Mutations in an antibody Fv designed against MazF

The target is the mRNA interferase MazF from Actinoplanes: MVRRGQVWTWVRGDDRYQVLVISNDEYNAEPGVAVWALVLVRGLAQSNPLGVHLCSDDPFAGASVSIPGLVQILDRTALTENHGYLAPGTMRSVEDALREFMDLV

The starting Fv, numbered sequentially along each chain, is: VH: QVQLVQSGAEVKKPGASVKVSCKASGYSIIDPYVNWMRQAPGQGLEWMGWIDIDNGKTTYADKFQGRVTFTLDTSISTAYMELSRLRSDDTAVYYCARADIFSLNALHYWGQGTLVTVSS VL: DVVMTQSPLSLPVTLGQPASISCRSSQSLLSFVNLNRLHWYLQKPGQSPQLLIYLASIRASGVPDRFSGSGSGTDFTLKISRVEAEDVGVYYCMQSLQTPYTFGQGTKLEIK

Co-folded model of the target and the binder:
């Protein structure tokens, strides 16, 4: 079951992405609602305000969550491998960065 | 660190075939596609296609369709490119390359290249 | 097929001076995930190509910060803030938006 805070492999055509689920679990459980996720990338500097760096307690340590890298996933069967949850501290950093990016209180 | 080691240089006659190997070693989380490129002397890079090592699916650039075949031997972590009915304009350095899983097919890892010379 | 056009094709530069290379695509490289699938490689004399910049602006591991990439959609630029002798070689842009993946013609950087 796809849940907020999990990192999944997402297959779309010939491409594979690693994505962090950010939508809440009430909507993640609803079949007709898209799952919202952020793409993981590599090579962003740790000081980059548009990325949140993953540490040793996270799946894919050394990668970064791309804050503007939003995707909408309608077909949950395209989420093919669950890599587990971000550490709570990393997830709080993602939430803070999203809050700033979206100009929310 | 990922390392891609290719087979040695080859000299072939027109009409023959050549098979270039690309052996992967090292540790990293990498994209399942093995890409093949070539570069004729003094020319730019040309993508030939890729093979998905998870399922064996291939995609060939139209220019090479019907003359190129990609295969795998997963027991020795090796991909192969075979080009048939060789012509003199197939003389080139042939490269294999792979991406990491985060780069959307930016080619992070390249083999050292294999010179194939086609001459009469 | 996506056509990639580089300019200039030859770039003589004085050591310590900046350099700029342009790459244009025949269609937008902005993917549906809002990432530009445009990558830059350097091929030093006698070597395999090496990745410098991927997704238009992200430096690959080990690449000096004097290299930067910018642009979106169809127009992209690679900049070297201060050219060093080790920067000599041929620079290629490549798109990975759709197969066949295609490269620019190359830009040969030389020291004057």
């Amino acid at each position: 079951m796809v849940r907020r805070g999990q990192v999944w492999t997402w297959v779309r055509g010939d491409d594979r992405y690693q994505v962090l689920v950010i939508s809440n679990d009430e909507y993640n459980a609803e079949p007709g609602v898209a799952v919202w996720a952020l793409v993981l990338v590599r090579g962003l500097a740790q000081s980059n305000p548009l990325g949140v760096h993953l540490c040793s307690d996270d799946p894919f340590a050394g990668a970064s969550v791309s804050i503007p890298g939003l995707v909408q996933i309608l077909d949950r069967t395209a989420l093919t491998e669950n890599h587990g949850y971000l550490a709570p501290g990393t997830m709080r950093s993602v939430e803070d960065a999203l809050r700033e990016f979206m100009d929310l209180v | 660190q990922v390392q891609l080691v290719q087979s040695g240089a080859e000299v072939k006659k027109p009409g023959a075939s050549v098979k270039v190997s690309c052996k992967a070693s090292g540790y990293s989380i990498i994209d399942p596609y093995v890409n093949w490129m070539r570069q004729a002397p003094g020319q730019g890079l040309e993508w030939m296609g890729w093979i998905d090592i998870d399922n064996g699916k291939t995609t060939y650039a139209d220019k090479f369709q019907g003359r190129v075949t990609f295969t795998l031997d997963t027991s020795i972590s090796t991909a192969y490119m075979e080009l048939s009915r060789l012509r003199s304009d197939d003389t080139a350095v042939y490269y294999c390359a792979r991406a990491d899983i985060f780069s959307l097919n930016a080619l992070h890892y390249w083999g050292q290249g294999t010179l194939v010379t086609v001459s009469s | 097929d996506v056509v990639m056009t580089q300019s200039p094709l030859s770039l003589p530069v004085t050591l310590g001076q900046p350099a700029s290379i342009s790459c244009r695509s025949s269609q937008s490289l902005l993917s549906f995930v809002n990432l530009n699938r445009l990558h830059w490689y350097l091929q030093k004399p006698g070597q395999s190509p090496q990745l410098l910049i991927y997704l238009a602006s992200i430096r690959a591991s080990g690449v000096p910060d004097r290299f930067s990439g910018s642009g979106s959609g169809t127009d992209f630029t690679l900049k070297i803030s201060r050219v060093e002798a080790e920067d000599v070689g041929v620079y290629y842009c490549m798109q990975s938006l759709q197969t066949p993946y295609t490269f620019g013609q190359g830009t040969k950087l030389e020291i004057k």

All structures and effects on binding described here come from computation rather than experiment.

1. Heavy D100Y + light Y54W + light I58N is predicted to weaken binding greatly. In the starting design, heavy Asp100 in CDR-H3 forms a salt bridge with target Arg42, light framework Tyr54 hydrogen-bonds to that arginine's backbone, and light Ile58 in CDR-L2 rests against target Gly43 and Leu44. The variant cannot be placed reliably on the target, so its contacts are unknown. The starting design remains the current lead.

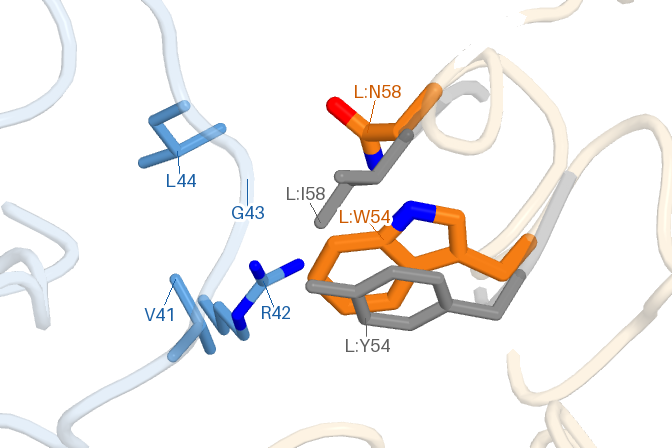
Light Y54W + light I58N is shown near target Arg42, Gly43 and Leu44, with old side chains gray, new ones orange and target residues blue. Throughout, dashed lines are the polar contacts of just the one model drawn; a bond that most other predictions lack is treated as absent in the text.

2. With heavy I101V + light L35F, the modelled interface improves markedly. Light Leu35 in CDR-L1 has no stable contact, whereas Phe35 reaches target Val41, Leu44 and Gly69. The shorter heavy Val101 keeps target Gln18 but gives up Phe60. Elsewhere, light Arg59 gains a backbone hydrogen bond to target Gln46, and heavy Lys57 loses its salt bridge to target Asp14. Covering a hydrophobic patch with the ring plausibly drives the gain, although neither mutation is tested alone. Both are carried forward.

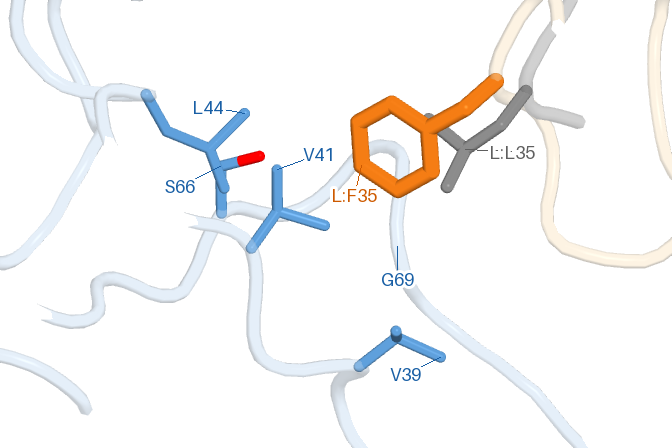
Light L35F is shown with target Val41, Leu44 and Gly69.

3. Light F32I leaves predicted binding essentially unchanged. Phe32 in CDR-L1 lies against target Trp10 and Arg12, while isoleucine retains only Arg12, suggesting that this tryptophan contact adds little. The current lead keeps phenylalanine.

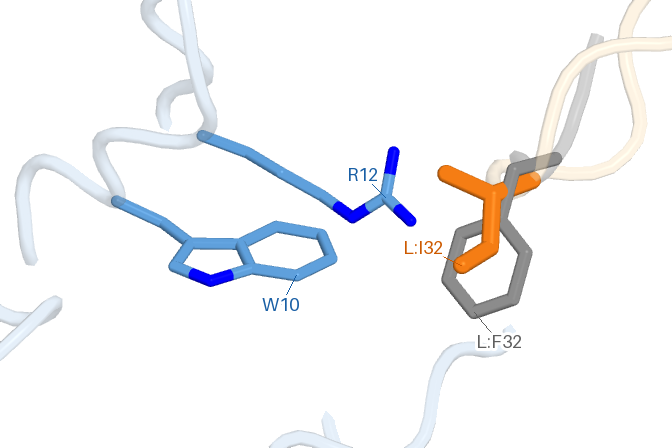
Light F32I is shown beside target Trp10 and Arg12.

4. The heavy P32E + heavy D100W variant is expected to be a much weaker binder. Glu32 in CDR-H1 preserves proline's packing against target Arg16 and adds a salt bridge to it. Heavy Trp100 still touches target Arg42 but cannot pair with its charge, and the bond from light Arg59 to target Gln46 disappears. The new ion pair apparently fails to offset these losses, and neither mutation is kept.

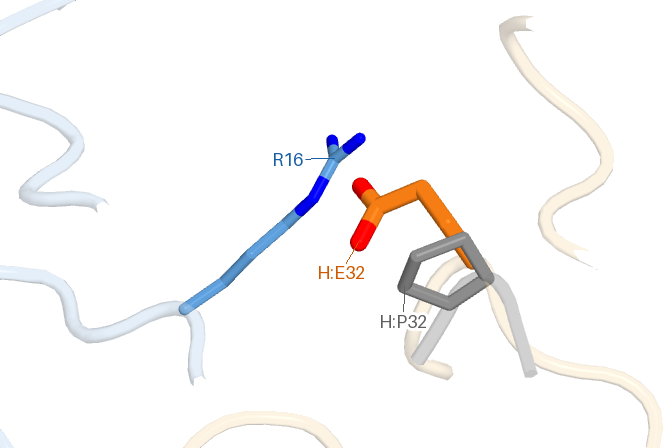
Heavy P32E is shown next to target Arg16.

5. Heavy Y33R + light V33P gives a poorer predicted binder and is set aside. Heavy Arg33 in CDR-H1 retains tyrosine's hydrogen bond to the target Asp14 backbone, but loses the packing and brings positive charge near target Arg16. In CDR-L1, light Val33 contacts target Trp10, Tyr17, Val39 and Val71, of which proline keeps only Tyr17 and Val71. Repulsion and reduced hydrophobic coverage may both contribute.

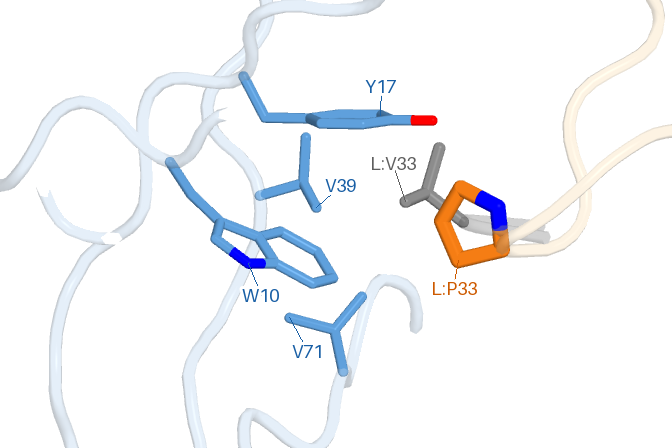
Light V33P is shown among target Trp10, Tyr17, Val39 and Val71.

6. Heavy S28G + heavy N105K + light Y101H is predicted to strengthen binding. Heavy Asn105 in CDR-H3 only grazes target Asp15, whereas the longer, positive lysine forms a salt bridge with it and a hydrogen bond to the target Asp14 backbone. Heavy Lys57 also regains its bridge to Asp14. The other mutated positions make no lasting target contact before or after, so lysine's fit to this acidic spot is the likeliest explanation, though it is not isolated. This variant becomes the current lead.

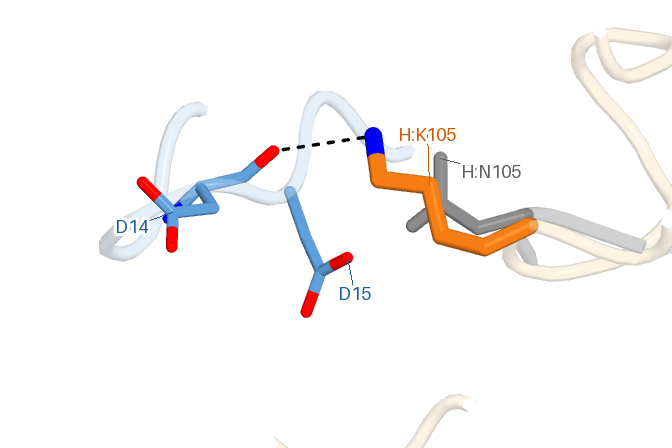
Heavy N105K is shown with target Asp14 and Asp15.

7. With heavy D100F, the modelled interface deteriorates. Phenylalanine lies against target Arg42 in place of aspartate's salt bridge, which suggests that packing is worth less here than an opposite charge.

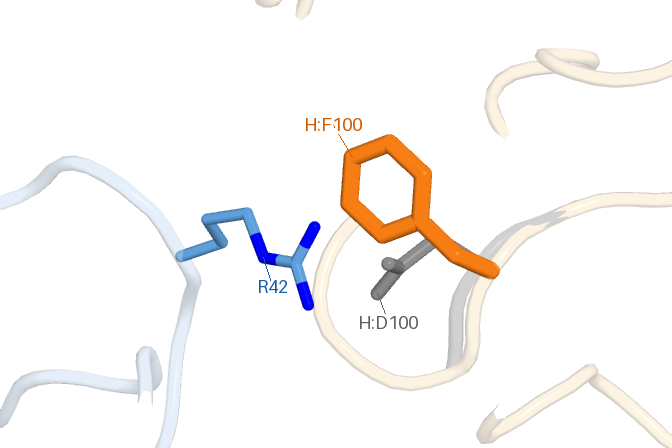
Heavy D100F is shown beside target Arg42.

8. Heavy D100W on its own is predicted to weaken binding. The larger ring likewise trades the salt bridge for packing against target Arg42. Heavy Val101 also loses target Gln18, and light Asn34 loses its hydrogen bond to target Pro68. Heavy Asp100 stays.

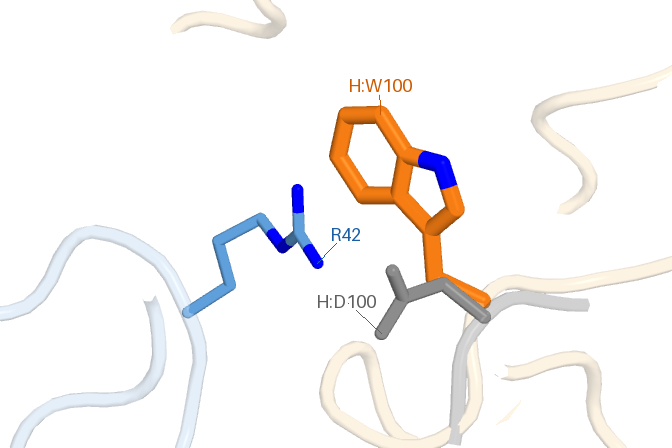
Heavy D100W is shown beside target Arg42.

9. The light N34L variant is a poorer predicted binder. Asn34 in CDR-L1 hydrogen-bonds to the backbone of target Pro68, while leucine, similar in size but nonpolar, only brushes that residue. A polar side chain seems better suited to this loop's backbone, and asparagine is retained.

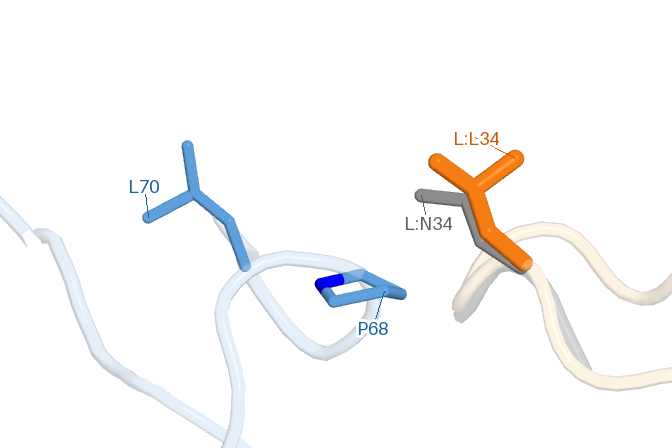
Light N34L is shown near target Pro68 and Leu70.

10. The modelled interface deteriorates sharply with heavy Y33R + light Y54Q. Heavy Tyr33 packs against and hydrogen-bonds to target Asp14, whereas arginine bonds to its backbone and again sits near the like-charged target Arg16. Light Gln54 preserves the hydrogen bond to the target Arg42 backbone but lacks tyrosine's packing. Either lost ring, or the repulsion, could be responsible.

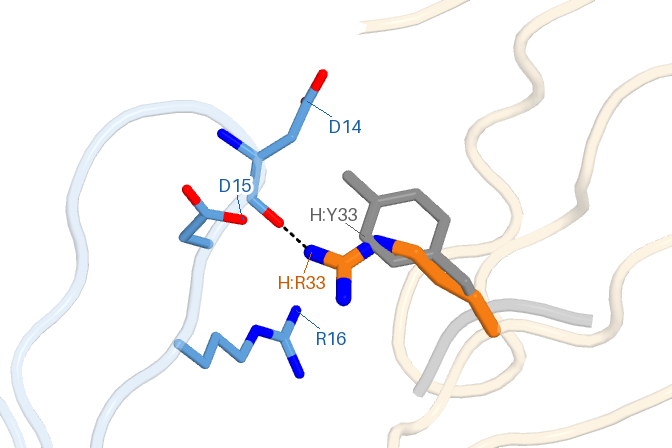
Heavy Y33R is shown with target Asp14, Asp15 and Arg16.

11. Heavy Y33K + light Y54R + light R59M is expected to be a far weaker binder. Heavy Lys33 touches target Asp14 without tyrosine's hydrogen bond, and light Met59 in CDR-L2 loses the backbone hydrogen bond to target Gln46. Light Arg54 keeps both the bond and the packing at target Arg42, although its positive charge may be unwelcome there. The effects cannot be separated, and the current lead stands.

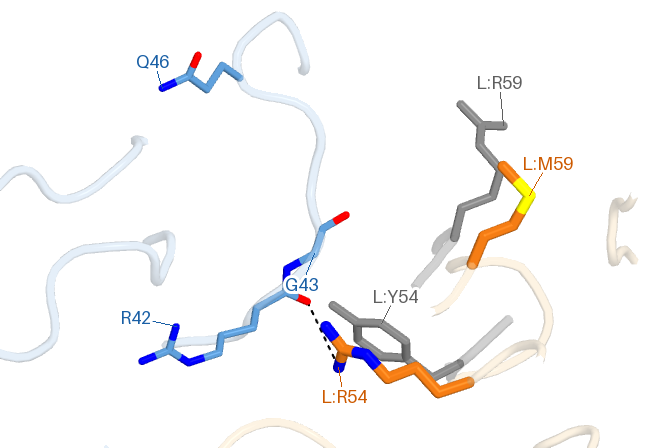
Light Y54R + light R59M is shown near target Arg42, Gly43 and Gln46.

12. Heavy D100S yields a poorer predicted binder. Serine loses the salt bridge to target Arg42 and finds no consistent contact in its place. Since a small polar residue and large aromatics all fall short, the missing negative charge is probably the shared cause.

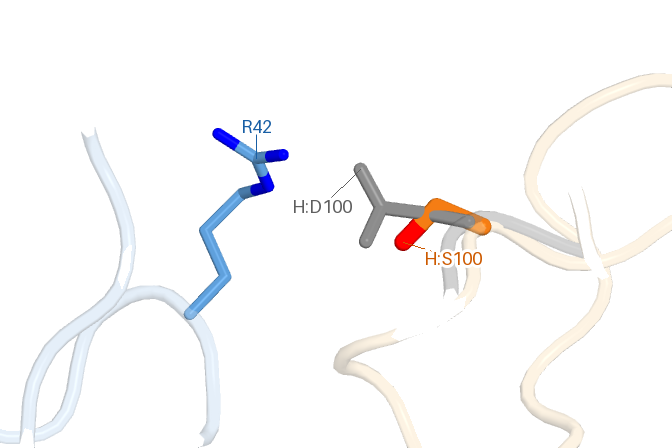
Heavy D100S is shown beside target Arg42.

13. Light F35D + light I58Y is predicted to weaken binding substantially. Asp35 gives up phenylalanine's contacts with target Val41, Leu44 and Gly69 and merely skims Tyr17. Light Tyr58 reaches target Val41, Leu44 and Ala45, where isoleucine touched Gly43, and heavy Phe102 loses its backbone hydrogen bond to target Arg42. The result is consistent with light position 35 needing a hydrophobic group, though the tyrosine may share the blame.

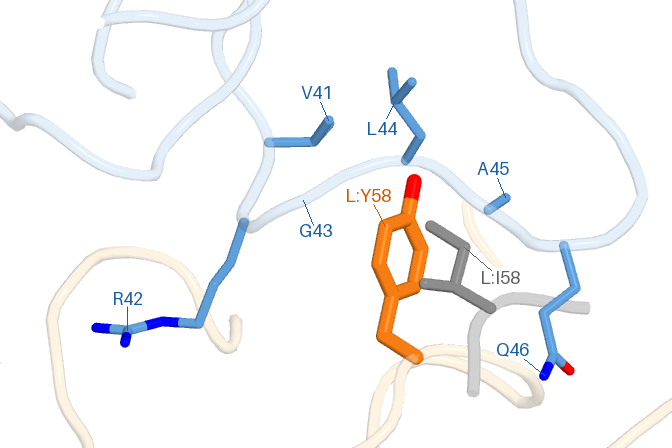
Light I58Y is shown along target residues Val41 to Gln46.

14. The light R37K variant is a better predicted binder. Lysine at this CDR-L1 position keeps the salt bridge to target Asp15 and adds a hydrogen bond to target Tyr17. Heavy Leu104 gains contact with target Val41, while heavy Val101 loses target Gln18 and light Asn34 loses its bond to target Pro68. The compact amine may fit this site better than arginine's broad guanidinium group. The mutation joins the current lead.

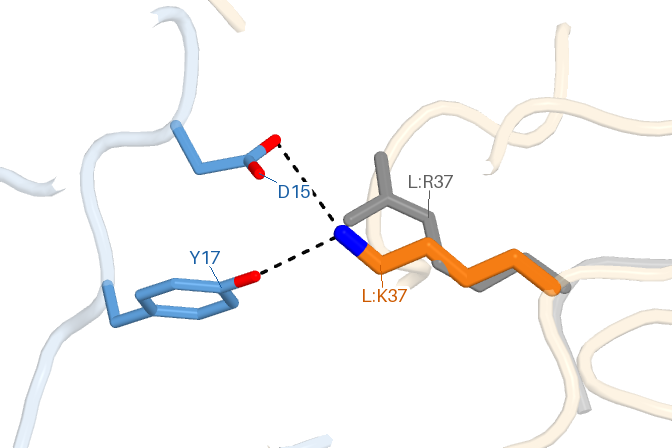
Light R37K is shown with target Asp15 and Tyr17.

15. With light Y54D, the modelled interface deteriorates severely. Tyrosine both packs against target Arg42 and hydrogen-bonds to its backbone, whereas aspartate makes no stable contact despite its complementary charge. It is probably too short to reach from this framework position.

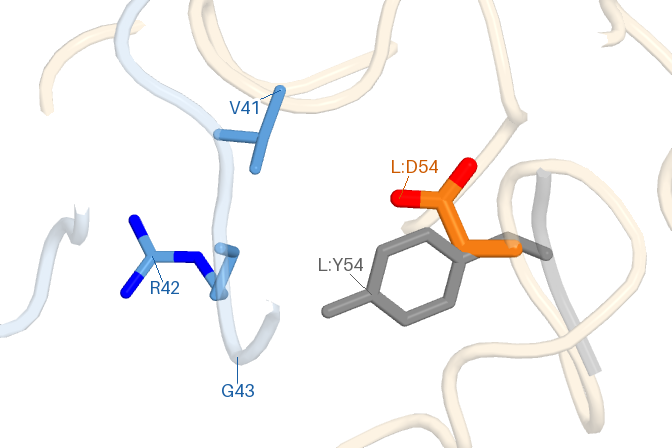
Light Y54D is shown near target Val41, Arg42 and Gly43.

16. Heavy L104Y + light V33Q + light I58F is a much poorer predicted binder. In the current lead, heavy Leu104 in CDR-H3 contacts target Tyr17 and Val41, light Val33 sits among hydrophobic strand residues, and light Ile58 meets target Gly43. Added bulk or polarity may disrupt this fit, but no dependable model of the complex emerges, so contacts cannot explain the result.

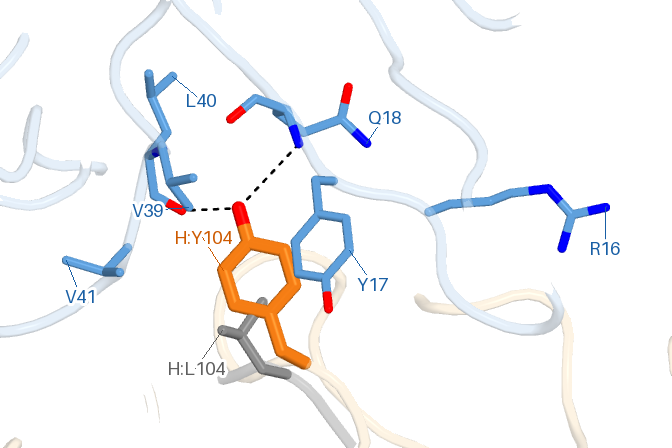
Heavy L104Y is shown among target Tyr17, Val39 and Val41.

17. Heavy F102N is expected to give a weaker binder. Phe102 in CDR-H3 lies against target Gln18, Leu40, Val41, Arg42, Phe60 and Ala63. Asparagine keeps the main-chain hydrogen bond with Arg42 but no longer packs against Gln18, Arg42 or Phe60, suggesting that this largely hydrophobic site needs the larger ring to fill it.

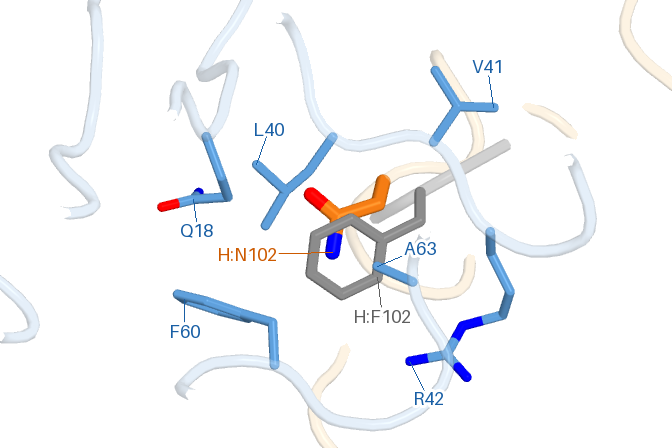
Heavy F102N is shown with target Gln18, Leu40, Val41, Arg42, Phe60 and Ala63.

18. Light S57H + light I58G is predicted to weaken binding. In CDR-L2, His57 makes only glancing contact near target Gln46, much as serine does. Light Gly58 loses isoleucine's packing against target Gly43, and light Arg59 loses its backbone bond to target Gln46. Glycine may loosen the loop, although its effect is not isolated. Neither mutation is kept.

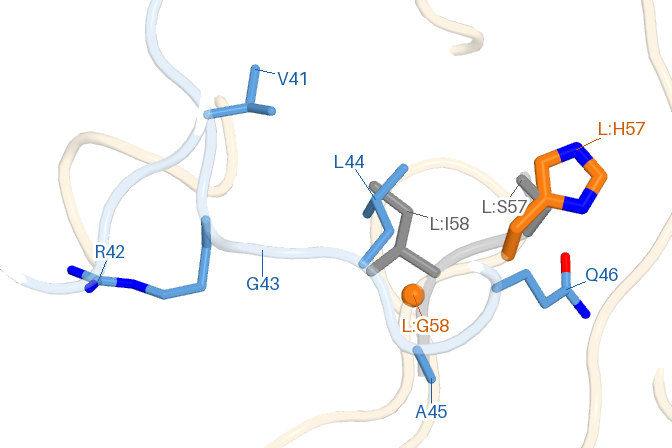
Light S57H + light I58G is shown along target residues Val41 to Gln46.

The best design overall is variant 14, a far better predicted binder than the start, with a confidently modelled interface. It carries heavy S28G + I101V + N105K and light L35F + R37K + Y101H.

Its sequence is: VH: QVQLVQSGAEVKKPGASVKVSCKASGYGIIDPYVNWMRQAPGQGLEWMGWIDIDNGKTTYADKFQGRVTFTLDTSISTAYMELSRLRSDDTAVYYCARADVFSLKALHYWGQGTLVTVSS VL: DVVMTQSPLSLPVTLGQPASISCRSSQSLLSFVNFNKLHWYLQKPGQSPQLLIYLASIRASGVPDRFSGSGSGTDFTLKISRVEAEDVGVYYCMQSLQTPHTFGQGTKLEIK

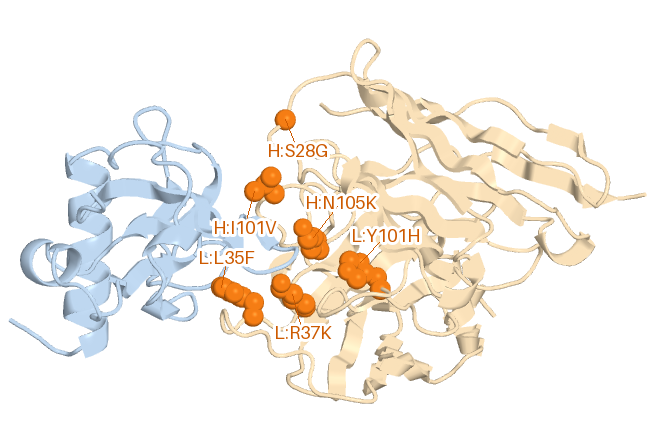
The final complex is shown with the target pale blue, the binder pale orange and side chains that differ from the start as orange spheres.

At target Arg42, the predictions favor a negative charge at heavy 100, a phenylalanine at heavy 102 filling the adjacent site, and a tyrosine at light 54 that both packs and hydrogen-bonds. Single mutations support each of these, as well as a polar asparagine at light 34, which finally bonds to the target Leu70 backbone.

At target Asp14 and Asp15, they favor lysine at light 37 and, less certainly, at heavy 105, with tyrosine retained at heavy 33. Combined mutations also point to hydrophobic side chains over the surface around target Tyr17, Val41 and Leu44, as supplied by light Val33, light Phe35 and heavy Leu104. The predictions argue against trading the salt bridge to target Arg42 for bulk or replacing heavy Phe102 and light Tyr54 with short polar residues, and probably against placing positive charge beside target Arg16 or polar groups on the hydrophobic surface.